# An antibody Fv against an AsnC-family regulator

The target was an AsnC-family transcriptional regulator from Primorskyibacter, possibly a single domain of it.

Target sequence: MTTCVFVQIRCKPGTTYLVADAIALKEIHSELYSTSGEYDLLMKLYIPEGEDVGKFINSHMLDIDGLERTMTTMTFKAF

Starting Fv: VH: EVQLVESGGGLVQPGGSLRLSCAASGFTLSDYAMTWVRQAPGKGLEWVSVIRRKGKTKYADSVKGRFTISRHNSKNTLFLQMNSLRAEDTAVYYCARIKTQSAFDVWGQGTTVTVSS VL: DIQMTQSPSSLSASVGDRVTITCRASQSVHLALNWYQQKPGKAPKLLIFAASRLHTGAPSRFSGSGSGTDFTLTISSLQPEDFATYYCQQSSVFLPSTFGQGTKLEIK

Folding the sequences together gives this model.
């Protein structure tokens, strides 16, 4: 079973499109949007069965230049 | 240690076909997006095609419908199938690896394709 | 498609000179701009990515600047081994990648 997770991403000034490109190359996401407000991108992804959520996200995001902050929201039940 | 080596270039008649290979060593090819870039004699660089990690492909308009990029993960090898070749396809063909931020960080030495009668 | 136009097409300079090469995109590419060096008979080498980031192993005399549509590659003190052709590249995965036409640098 896979866990659905949302990650909000804040990017350094001027870098949002570079960060979006880097995420697109990783192909870990199911959906990716630019957003208004405190964060610049919203990513929806499914964590592979047996993977640690924090480890999976960090291992793919560590090498993306332009990241300032991320906030991960776990989900438990879809309605 | 990280290397790309192209092969399969040669002389071919217009309308013919050729398959280029790009063998990767020192890294797992399927962990990266991979691309082909060509350079006609005395000319600049022209992007040809890309294959992303999960297999989505894109092509330059000049080769769309004639060229197919693919890879064989167990052989750690990238391919470019070139059909319906034209004289203007004459070039050195490079394969390259795409790193984070869409930079082409590792290039092969190139293989020469000549399309001529 | 985004067109990338380099200036100048060629130039000659002396060892020790400061050299500037420019690249203009037909529409904004934000920071998605790379620079490559190609010596005769060799494959291109990545110098600069993300407009201003120096690639590992590239000499520190190379620097990149700019954003949006106007970009610059600078060589602070030209060396004999810098004889080459230089290419800018727009490389967003959301668009077909495009290269500038190249700038040939000749050392006097």
């Amino acid at each position: 079973m896979t866990t659905c997770v949302f990650v909000q991403i804040r990017c350094k000034p001027g870098t949002t499109y570079l960060v979006a490109d880097a995420i697109a190359l990783k192909e870990i996401h199911s959906e990716l949007y630019s957003t208004s407000g405190e964060y610049d991108l919203l990513m929806k992804l499914y964590i592979p069965e047996g993977e640690d959520v924090g480890k999976f996200i960090n291992s793919h995001m560590l090498d993306i230049d332009g990241l300032e902050r991320t906030m991960t929201t776990m989900t438990f039940k879809a309605f | 240690e990280v290397q790309l080596v192209e092969s399969g270039g040669g002389l071919v008649q217009p309308g013919g076909s050729l398959r280029l290979s790009c063998a990767a060593s020192g890294f797992t090819l399927s962990d990266y997006a991979m691309t082909w870039v060509r350079q006609a004699p005395g000319k600049g660089l022209e992007w040809v095609s890309v294959i992303r990690r999960k297999g989505k492909t894109k092509y330059a308009d000049s080769v769309k419908g004639r060229f197919t990029i693919s890879r064989h993960n167990s052989k750690n090898t990238l391919f470019l199938q070139m059909n319906s070749l034209r004289a203007e396809d004459t070039a050195v063909y490079y394969c390259a690896r795409i790193k984070t931020q869409s930079a082409f960080d590792v290039w092969g030495q190139g293989t020469t394709v000549t399309v001529s009668s | 498609d985004i067109q990338m136009t380099q200036s100048p097409s060629s130039l000659s300079a002396s060892v020790g000179d400061r050299v500037t090469i420019t690249c203009r995109a037909s529409q904004s590419v934000h920071l998605a701009l790379n620079w490559y060096q190609q010596k005769p008979g060799k494959a291109p080498k990545l110098l600069i990515f993300a407009a201003s980031r120096l690639h590992t192993g590239a000499p520190s005399r190379f620097s990149g600047s700019g954003s949006g549509t106007d970009f610059t590659l600078t060589i602070s003190s030209l060396q004999p081994e810098d004889f080459a052709t230089y290419y800018c590249q727009q490389s967003s995965v959301f668009l077909p990648s495009t290269f500038g036409q190249g700038t040939k640098l000749e050392i006097k």

Binder residues carry the prefix HC (heavy chain) or LC (light chain) and are numbered sequentially along each chain; unprefixed residues belong to the target. Every structure and every effect on binding was computed from a model's assessment of the interface, not measured.

The site comprised helical residues Y17, L18, A20, D21, A22, A24, L25, K26 and H60, and loop residues G14, E27, I28, D63, I64 and D65. At the start, CDR-H2 gathered around E27, CDR-H3 reached L18, L25, I64 and D65, and CDR-L3 lay against A20, D21, A24 and L25. Each step altered the reference, meaning the best design so far.

## Step 1: LC L31V + LC A50W

This pair was predicted to render the binder less potent than the reference. LC L31 had packed on T15 and L18, and LC A50 on L18. The variant could not be placed reliably, so crowding of L18 by the bulky tryptophan was only a possibility.

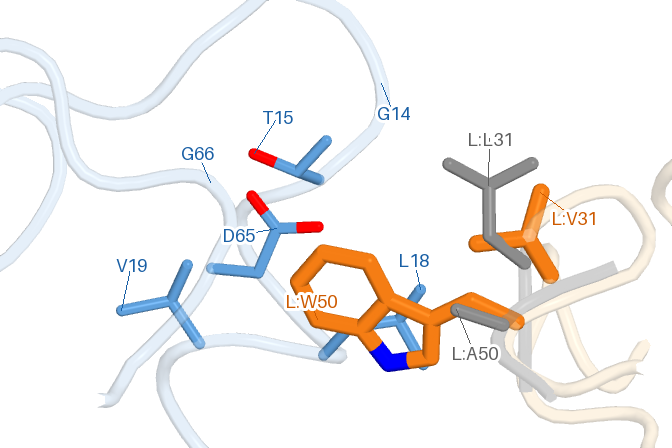
LC L31V and LC A50W near T15 and L18, with old side chains gray, new ones orange and target residues blue. Here and below, any dashes link polar atoms that lie close in one sampled model; the text counts only contacts that most of the models share.

## Step 2: HC R52G + LC F94L

When these changes were introduced, the predicted complex was weaker. HC R52 had formed a salt bridge with E27 and a hydrogen bond to the A24 backbone, while LC F94 covered A20, D21 and A24. Both replacements removed side-chain bulk, but no dependable pose emerged to show which mattered.

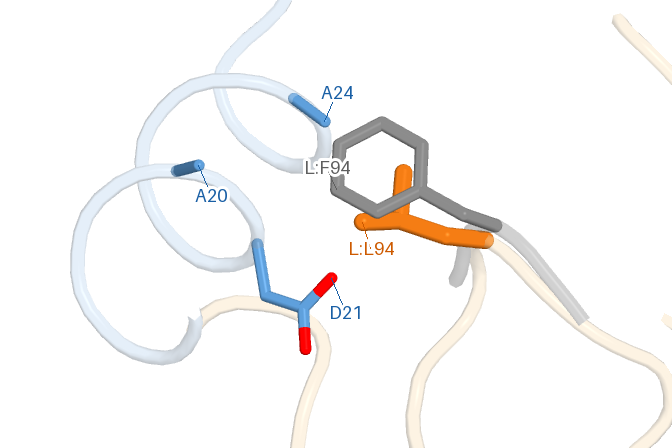
LC F94L beside A20, D21 and A24, overlaid on the earlier design's pose.

## Step 3: LC H30Y + LC S92Y

With these two tyrosines, predicted binding went down. LC H30 had rested on Y17, and LC S92 had hydrogen-bonded to D21. The larger rings may have fitted poorly against the helix, although their placement was uncertain.

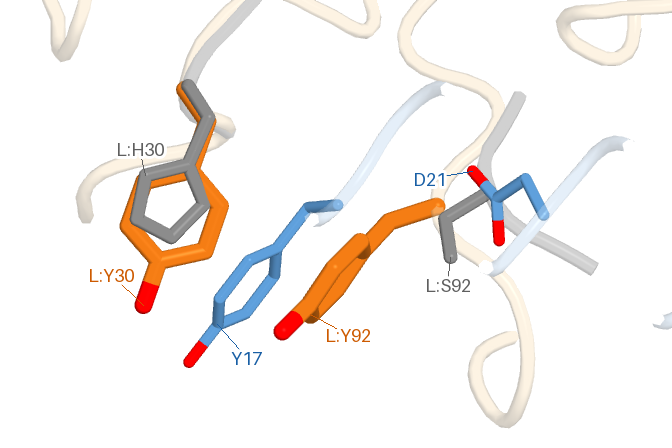
LC H30Y and LC S92Y near Y17 and D21, superimposed on the earlier design's pose.

## Step 4: HC T100I + LC F94D

These changes left the binder less potent in the prediction. HC T100 had touched I64, and the variant's binding mode was unresolved. Replacing the ring of LC F94 with a carboxylate near acidic D21 was a plausible liability.

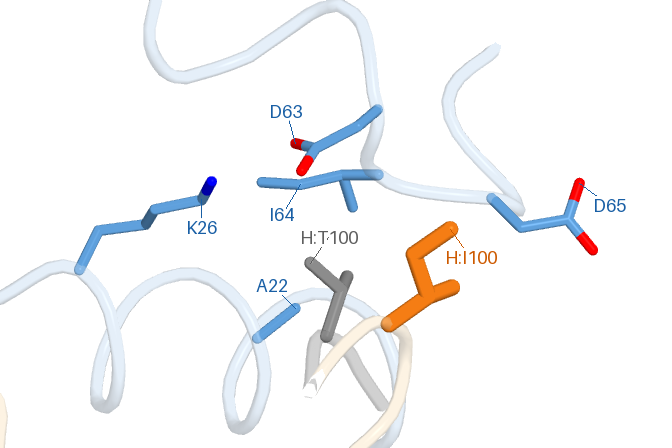
HC T100I with A22, K26, D63, I64 and D65.

## Step 5: HC R53Y + LC V93K

Once this pair was introduced, the modelled complex was weaker. HC R53 had hydrogen-bonded to the K26 backbone and to E27. LC V93, in CDR-L3, had bonded to D21 through its backbone and packed on D21 and L25. Lysine perhaps suited that partly nonpolar spot badly, but no trustworthy pose was available to confirm it.

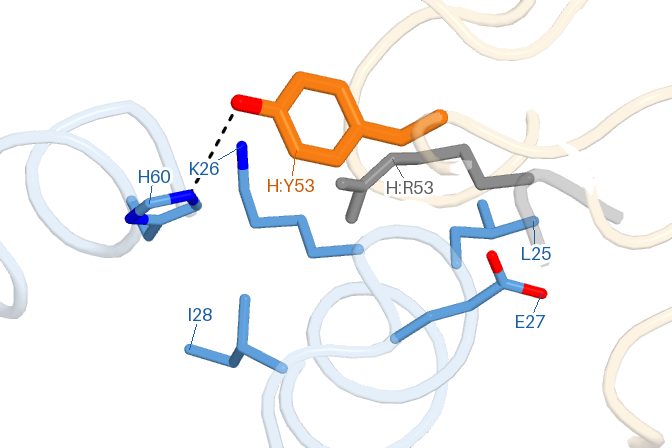
HC R53Y near L25, K26 and E27.

## Step 6: HC R52L + HC R53Y

Making these neighbouring CDR-H2 changes raised predicted binding. HC L52 still packed on E27, although the arginine's salt bridge and its bond to A24 were gone. HC Y53 kept the backbone bond to E27, gave up the bond to K26, packed on L25 and K26, and formed a backbone-to-backbone hydrogen bond with L25. HC G55 added another backbone bond to E27.

Packing and main-chain bonding apparently outweighed the lost charge pair. Since HC R53Y also appeared in step 5, its result evidently depended on its partner. Both changes were carried forward.

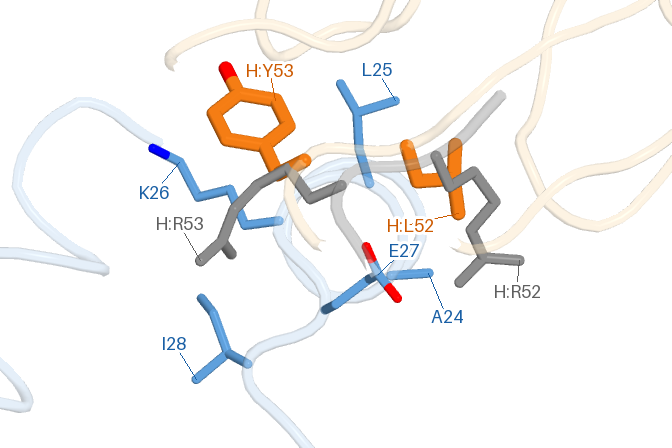
HC R52L and HC R53Y against A24, L25, K26 and E27.

## Step 7: HC T100I + LC L95S

This pair was predicted to make the binder more potent than the new reference. HC T100 had by now only grazed L25, K26 and D63, whereas HC I100 packed on K26 and D63, plausibly using their nonpolar carbons. LC position 95 made no lasting contact before or after, so any contribution was presumably indirect.

The gain came even though LC L31 left G14 and T15, and LC S92 lost its bond to D21. Both changes were kept.

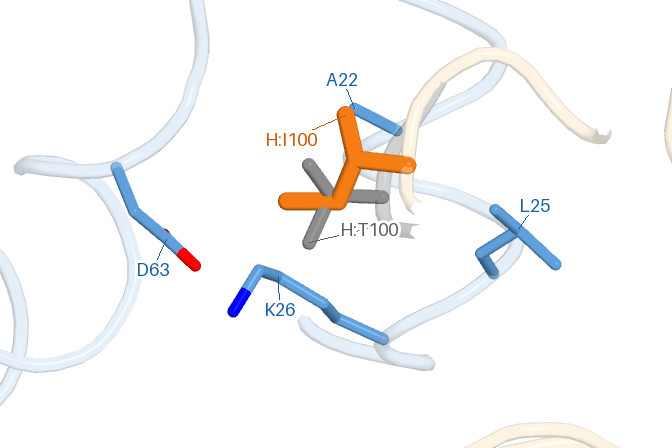
HC T100I beside A22, L25, K26 and D63.

## Step 8: HC K56R + LC F94L

When these substitutions were introduced, the computed complex was weaker. HC R56 preserved the backbone bond to E27, but LC L94 reached only D21, leaving A20 and A24 uncovered. New packing of HC I100 on I64 and a restored bond from LC S92 to D21 did not compensate. Loss of the broad aromatic face seemed the likelier cause.

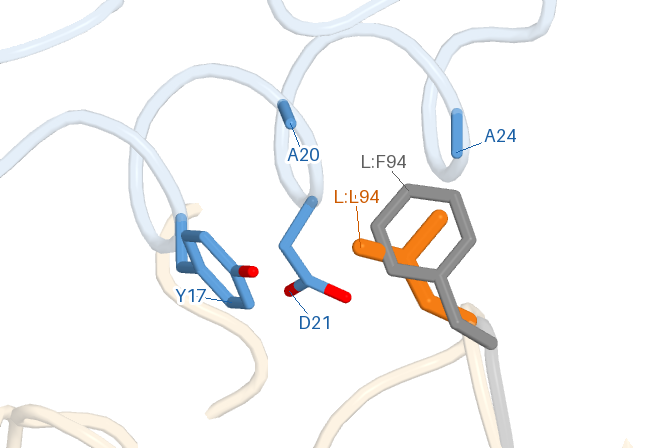
LC F94L near Y17, A20, D21 and A24.

## Step 9: HC G55R + HC K99Y

With this pair, predicted binding fell sharply. HC R55 retained the backbone bond to E27, and HC Y99 skimmed L25 just as the lysine had. HC I100 lost K26, while HC Q101 gained L18 and HC S102 bonded to D21. These shifts hardly explained so large a drop; the CDR-H2 loop may have needed glycine's conformational freedom.

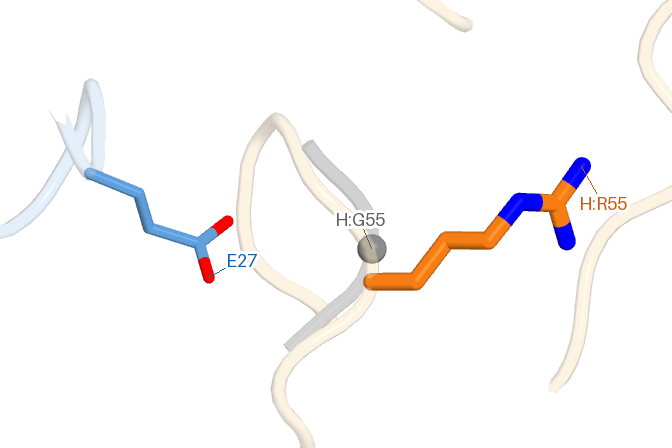
HC G55R beside E27.

## Step 10: HC Q101H + HC F104W

These CDR-H3 changes rendered the binder more potent in the model. HC Q101 had come to merely brush D21, L25 and D65. HC H101 packed on L18, I64 and D65 and hydrogen-bonded to the D65 backbone, a dual role suited to a flat ring with polar nitrogens. Neither residue at HC position 104 held a steady target contact, though an indirect effect remained possible.

LC R53 gained packing on D65, and LC S92 and LC V93 gained contacts with D21, while HC I100 lost D63 and LC L31 lost L18. The pair joined the reference.

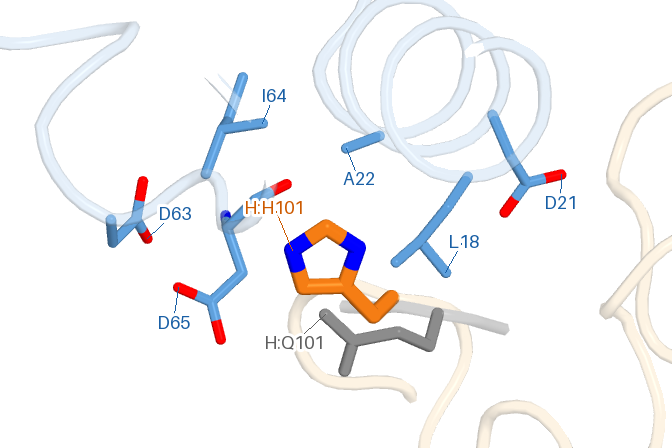
HC Q101H among L18, I64 and D65.

## Step 11: HC K56R + HC H101N

When this pair was introduced, the predicted complex was weaker. HC R56 again kept its backbone bond to E27. HC N101 scarcely reached D65 and lost the histidine's packing and hydrogen bond, suggesting that polarity alone was insufficient there. Packing of HC A33 on L25, LC R53 on D65 and LC V93 on A24 also disappeared, although LC L31 regained L18.

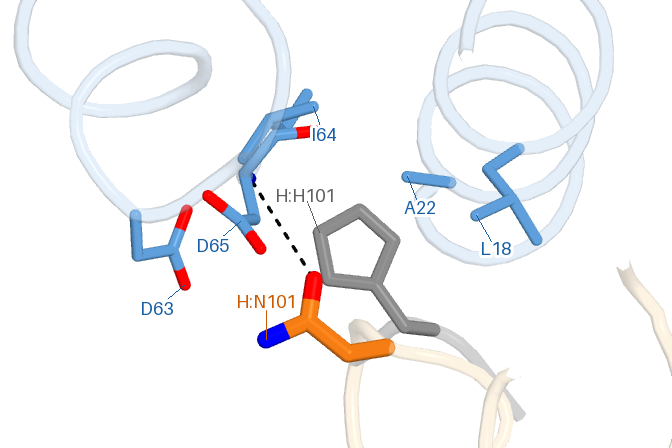
HC H101N near L18, I64 and D65.

## Step 12: HC G55L + LC R53T

Making these changes lowered predicted binding. HC L55 maintained the backbone bond to E27. In CDR-L2, short, neutral LC T53 lost both the salt bridge and the packing that arginine had made with D65. That was the visible cost, though replacing the glycine may have contributed.

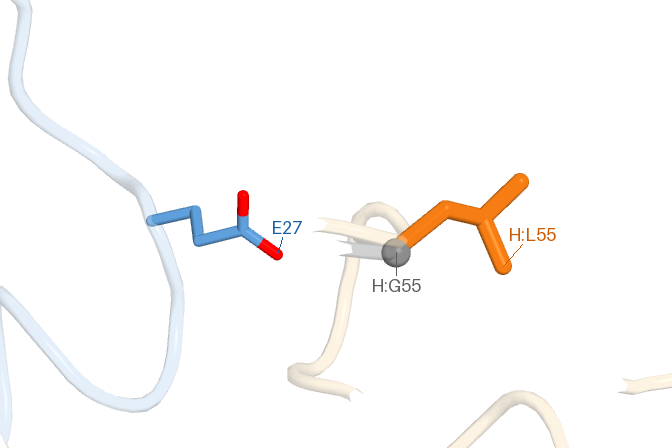
HC G55L next to E27.

## Step 13: HC H101V + LC S92D

This combination was predicted to leave the binder far less potent. HC V101 touched L18 but lost I64 and D65, and had no side-chain group for hydrogen bonding. LC D92 replaced a hydrogen bond to D21 with a nearby like charge, probably repulsive. LC R53 also lost packing on D65, and added contacts with L18 and D63 did not offset the damage.

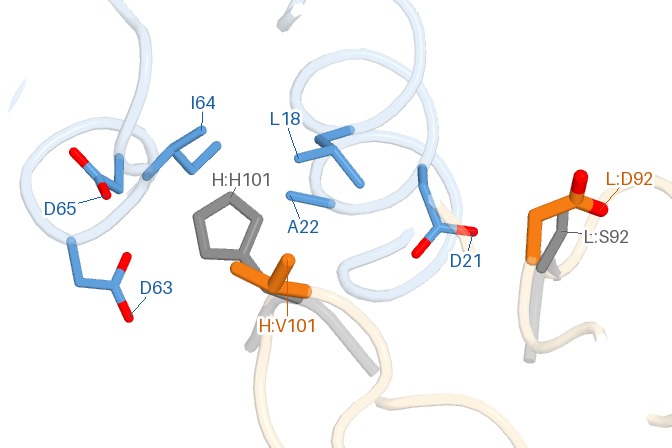
HC H101V and LC S92D with L18, D21, I64 and D65.

## Step 14: HC A33V + HC Y53N

With these changes in place, the modelled complex was much weaker. HC V33, in CDR-H1, packed on L25 as alanine had. HC N53 kept only the backbone bond to E27, apparently being too small to cover L25 and K26. HC I100 also lost K26, LC S92 lost D21, and LC V93 lost A24.

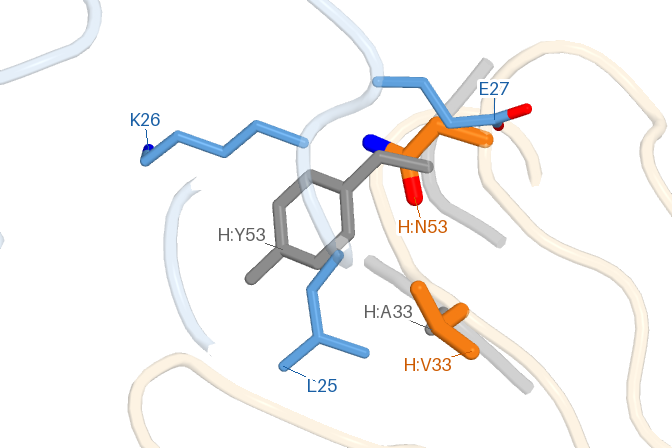
HC A33V and HC Y53N near L25, K26 and E27.

## Step 15: HC Y53S + HC I98D

These substitutions sent predicted binding steeply down. HC S53 likewise retained only the bond to E27. HC D98 still touched L25, but set a charge against a hydrophobic side chain, which was probably costly. HC A33, HC I100 and HC H101 lost packing on L25, K26 and I64, respectively, despite new CDR-H3 hydrogen bonds to L18 and D21.

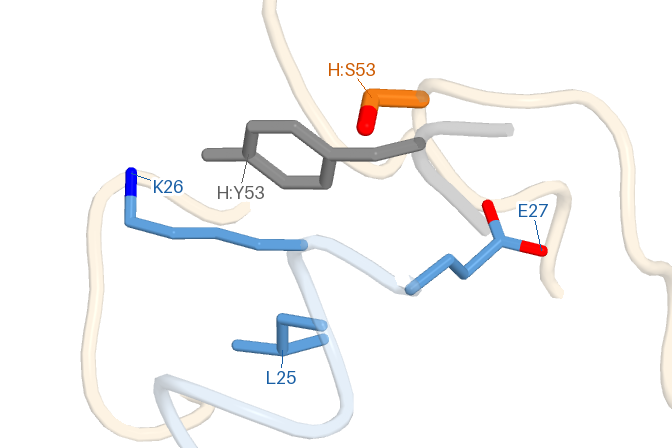
HC Y53S beside L25, K26 and E27.

## Step 16: HC Y53Q + LC F94V

This pair rendered the binder far less potent by prediction. HC Q53 reproduced the tyrosine's contacts, but LC V94 lost A20 and only brushed D21 and A24, while LC V93 stopped packing on D21. The contacts pointed to the missing phenylalanine, although glutamine might also have packed less effectively than a ring.

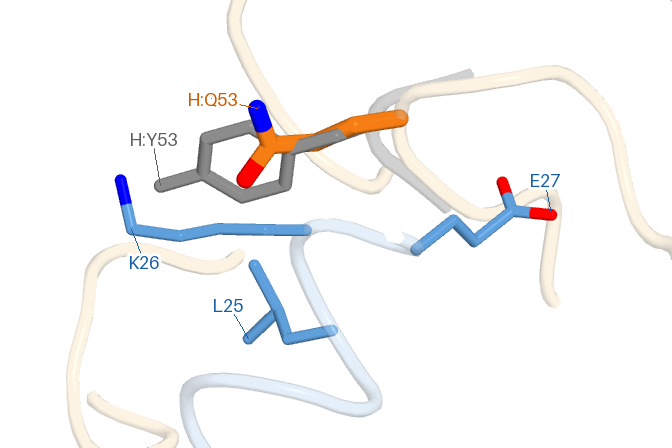
HC Y53Q against L25, K26 and E27.

## Step 17: HC G55L + LC L31A

When these changes were introduced, the computed complex was weaker. HC L55 again kept its bond to E27. LC A31 packed on L18, where the leucine had only skimmed G14, and LC A50 and HC H101 also gained contacts with L18. However, LC R53 lost packing on D65 and LC S92 lost its bond to D21. The mixed picture identified no single cause.

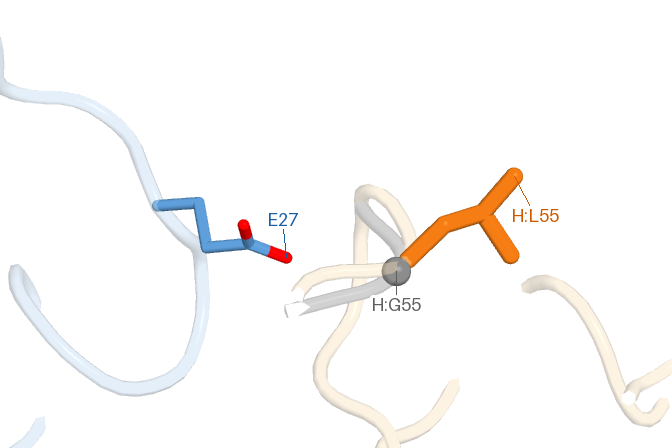
HC G55L alongside E27.

## Step 18: LC S92Y + LC F94L

With both CDR-L3 changes, predicted binding dropped greatly. They removed the serine that bonded to D21 and the ring that covered A20, D21 and A24. No credible pose was found, so disruption of this loop's fit remained an inference.

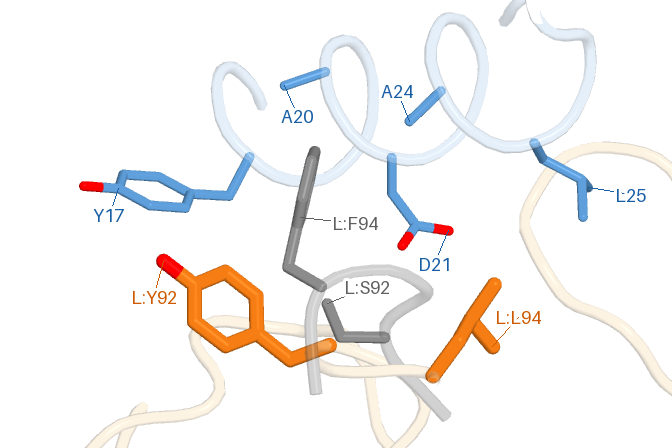
LC S92Y and LC F94L near A20, D21 and A24, laid over the earlier design's pose.

## The resulting design

The best design was that of step 10, carrying HC R52L + HC R53Y + HC T100I + HC Q101H + HC F104W + LC L95S. It was predicted to bind far better than the start, with a confidently modelled interface.

Final Fv: VH: EVQLVESGGGLVQPGGSLRLSCAASGFTLSDYAMTWVRQAPGKGLEWVSVILYKGKTKYADSVKGRFTISRHNSKNTLFLQMNSLRAEDTAVYYCARIKIHSAWDVWGQGTTVTVSS VL: DIQMTQSPSSLSASVGDRVTITCRASQSVHLALNWYQQKPGKAPKLLIFAASRLHTGAPSRFSGSGSGTDFTLTISSLQPEDFATYYCQQSSVFSPSTFGQGTKLEIK

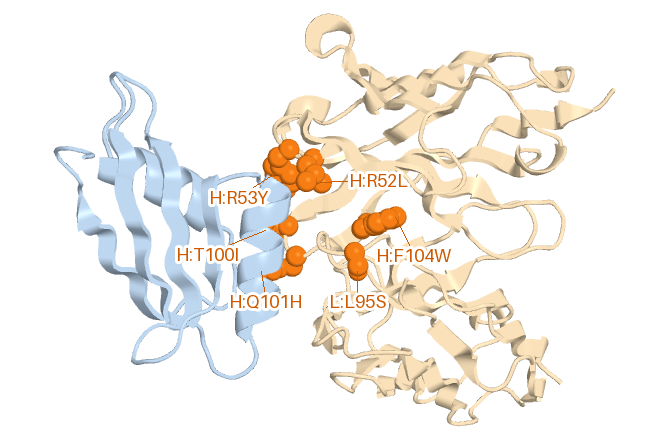
The whole final complex, with the target pale blue, the binder pale orange and side chains differing from the start as orange spheres.

## What the target wanted

Because changes came in pairs, individual preferences remained inferences. Around L25, K26 and E27, the predictions favored nonpolar packing with main-chain hydrogen bonds: HC L52 on E27, aromatic HC Y53 over L25 and K26, HC A33 and HC I98 on L25, and HC I100 on A22 and K26. The backbone of HC residues 53 to 56 held E27, and the salt bridge from HC position 52 was dispensable.

At L18, I64 and D65, they favored a ring able to both pack and hydrogen-bond, HC H101, with positively charged LC R53 pairing with D65. Along the helix, they favored LC H30 on Y17, small hydroxyl residues LC S92 and HC S102 at D21, compact LC V93, and aromatic LC F94 across A20, D21 and A24.

The predictions argued against acidic residues facing D21 or L25, tyrosine at LC position 92, and small side chains at HC positions 53 and 101. Every variant that replaced LC F94 or HC G55 also fared worse, so both were best retained.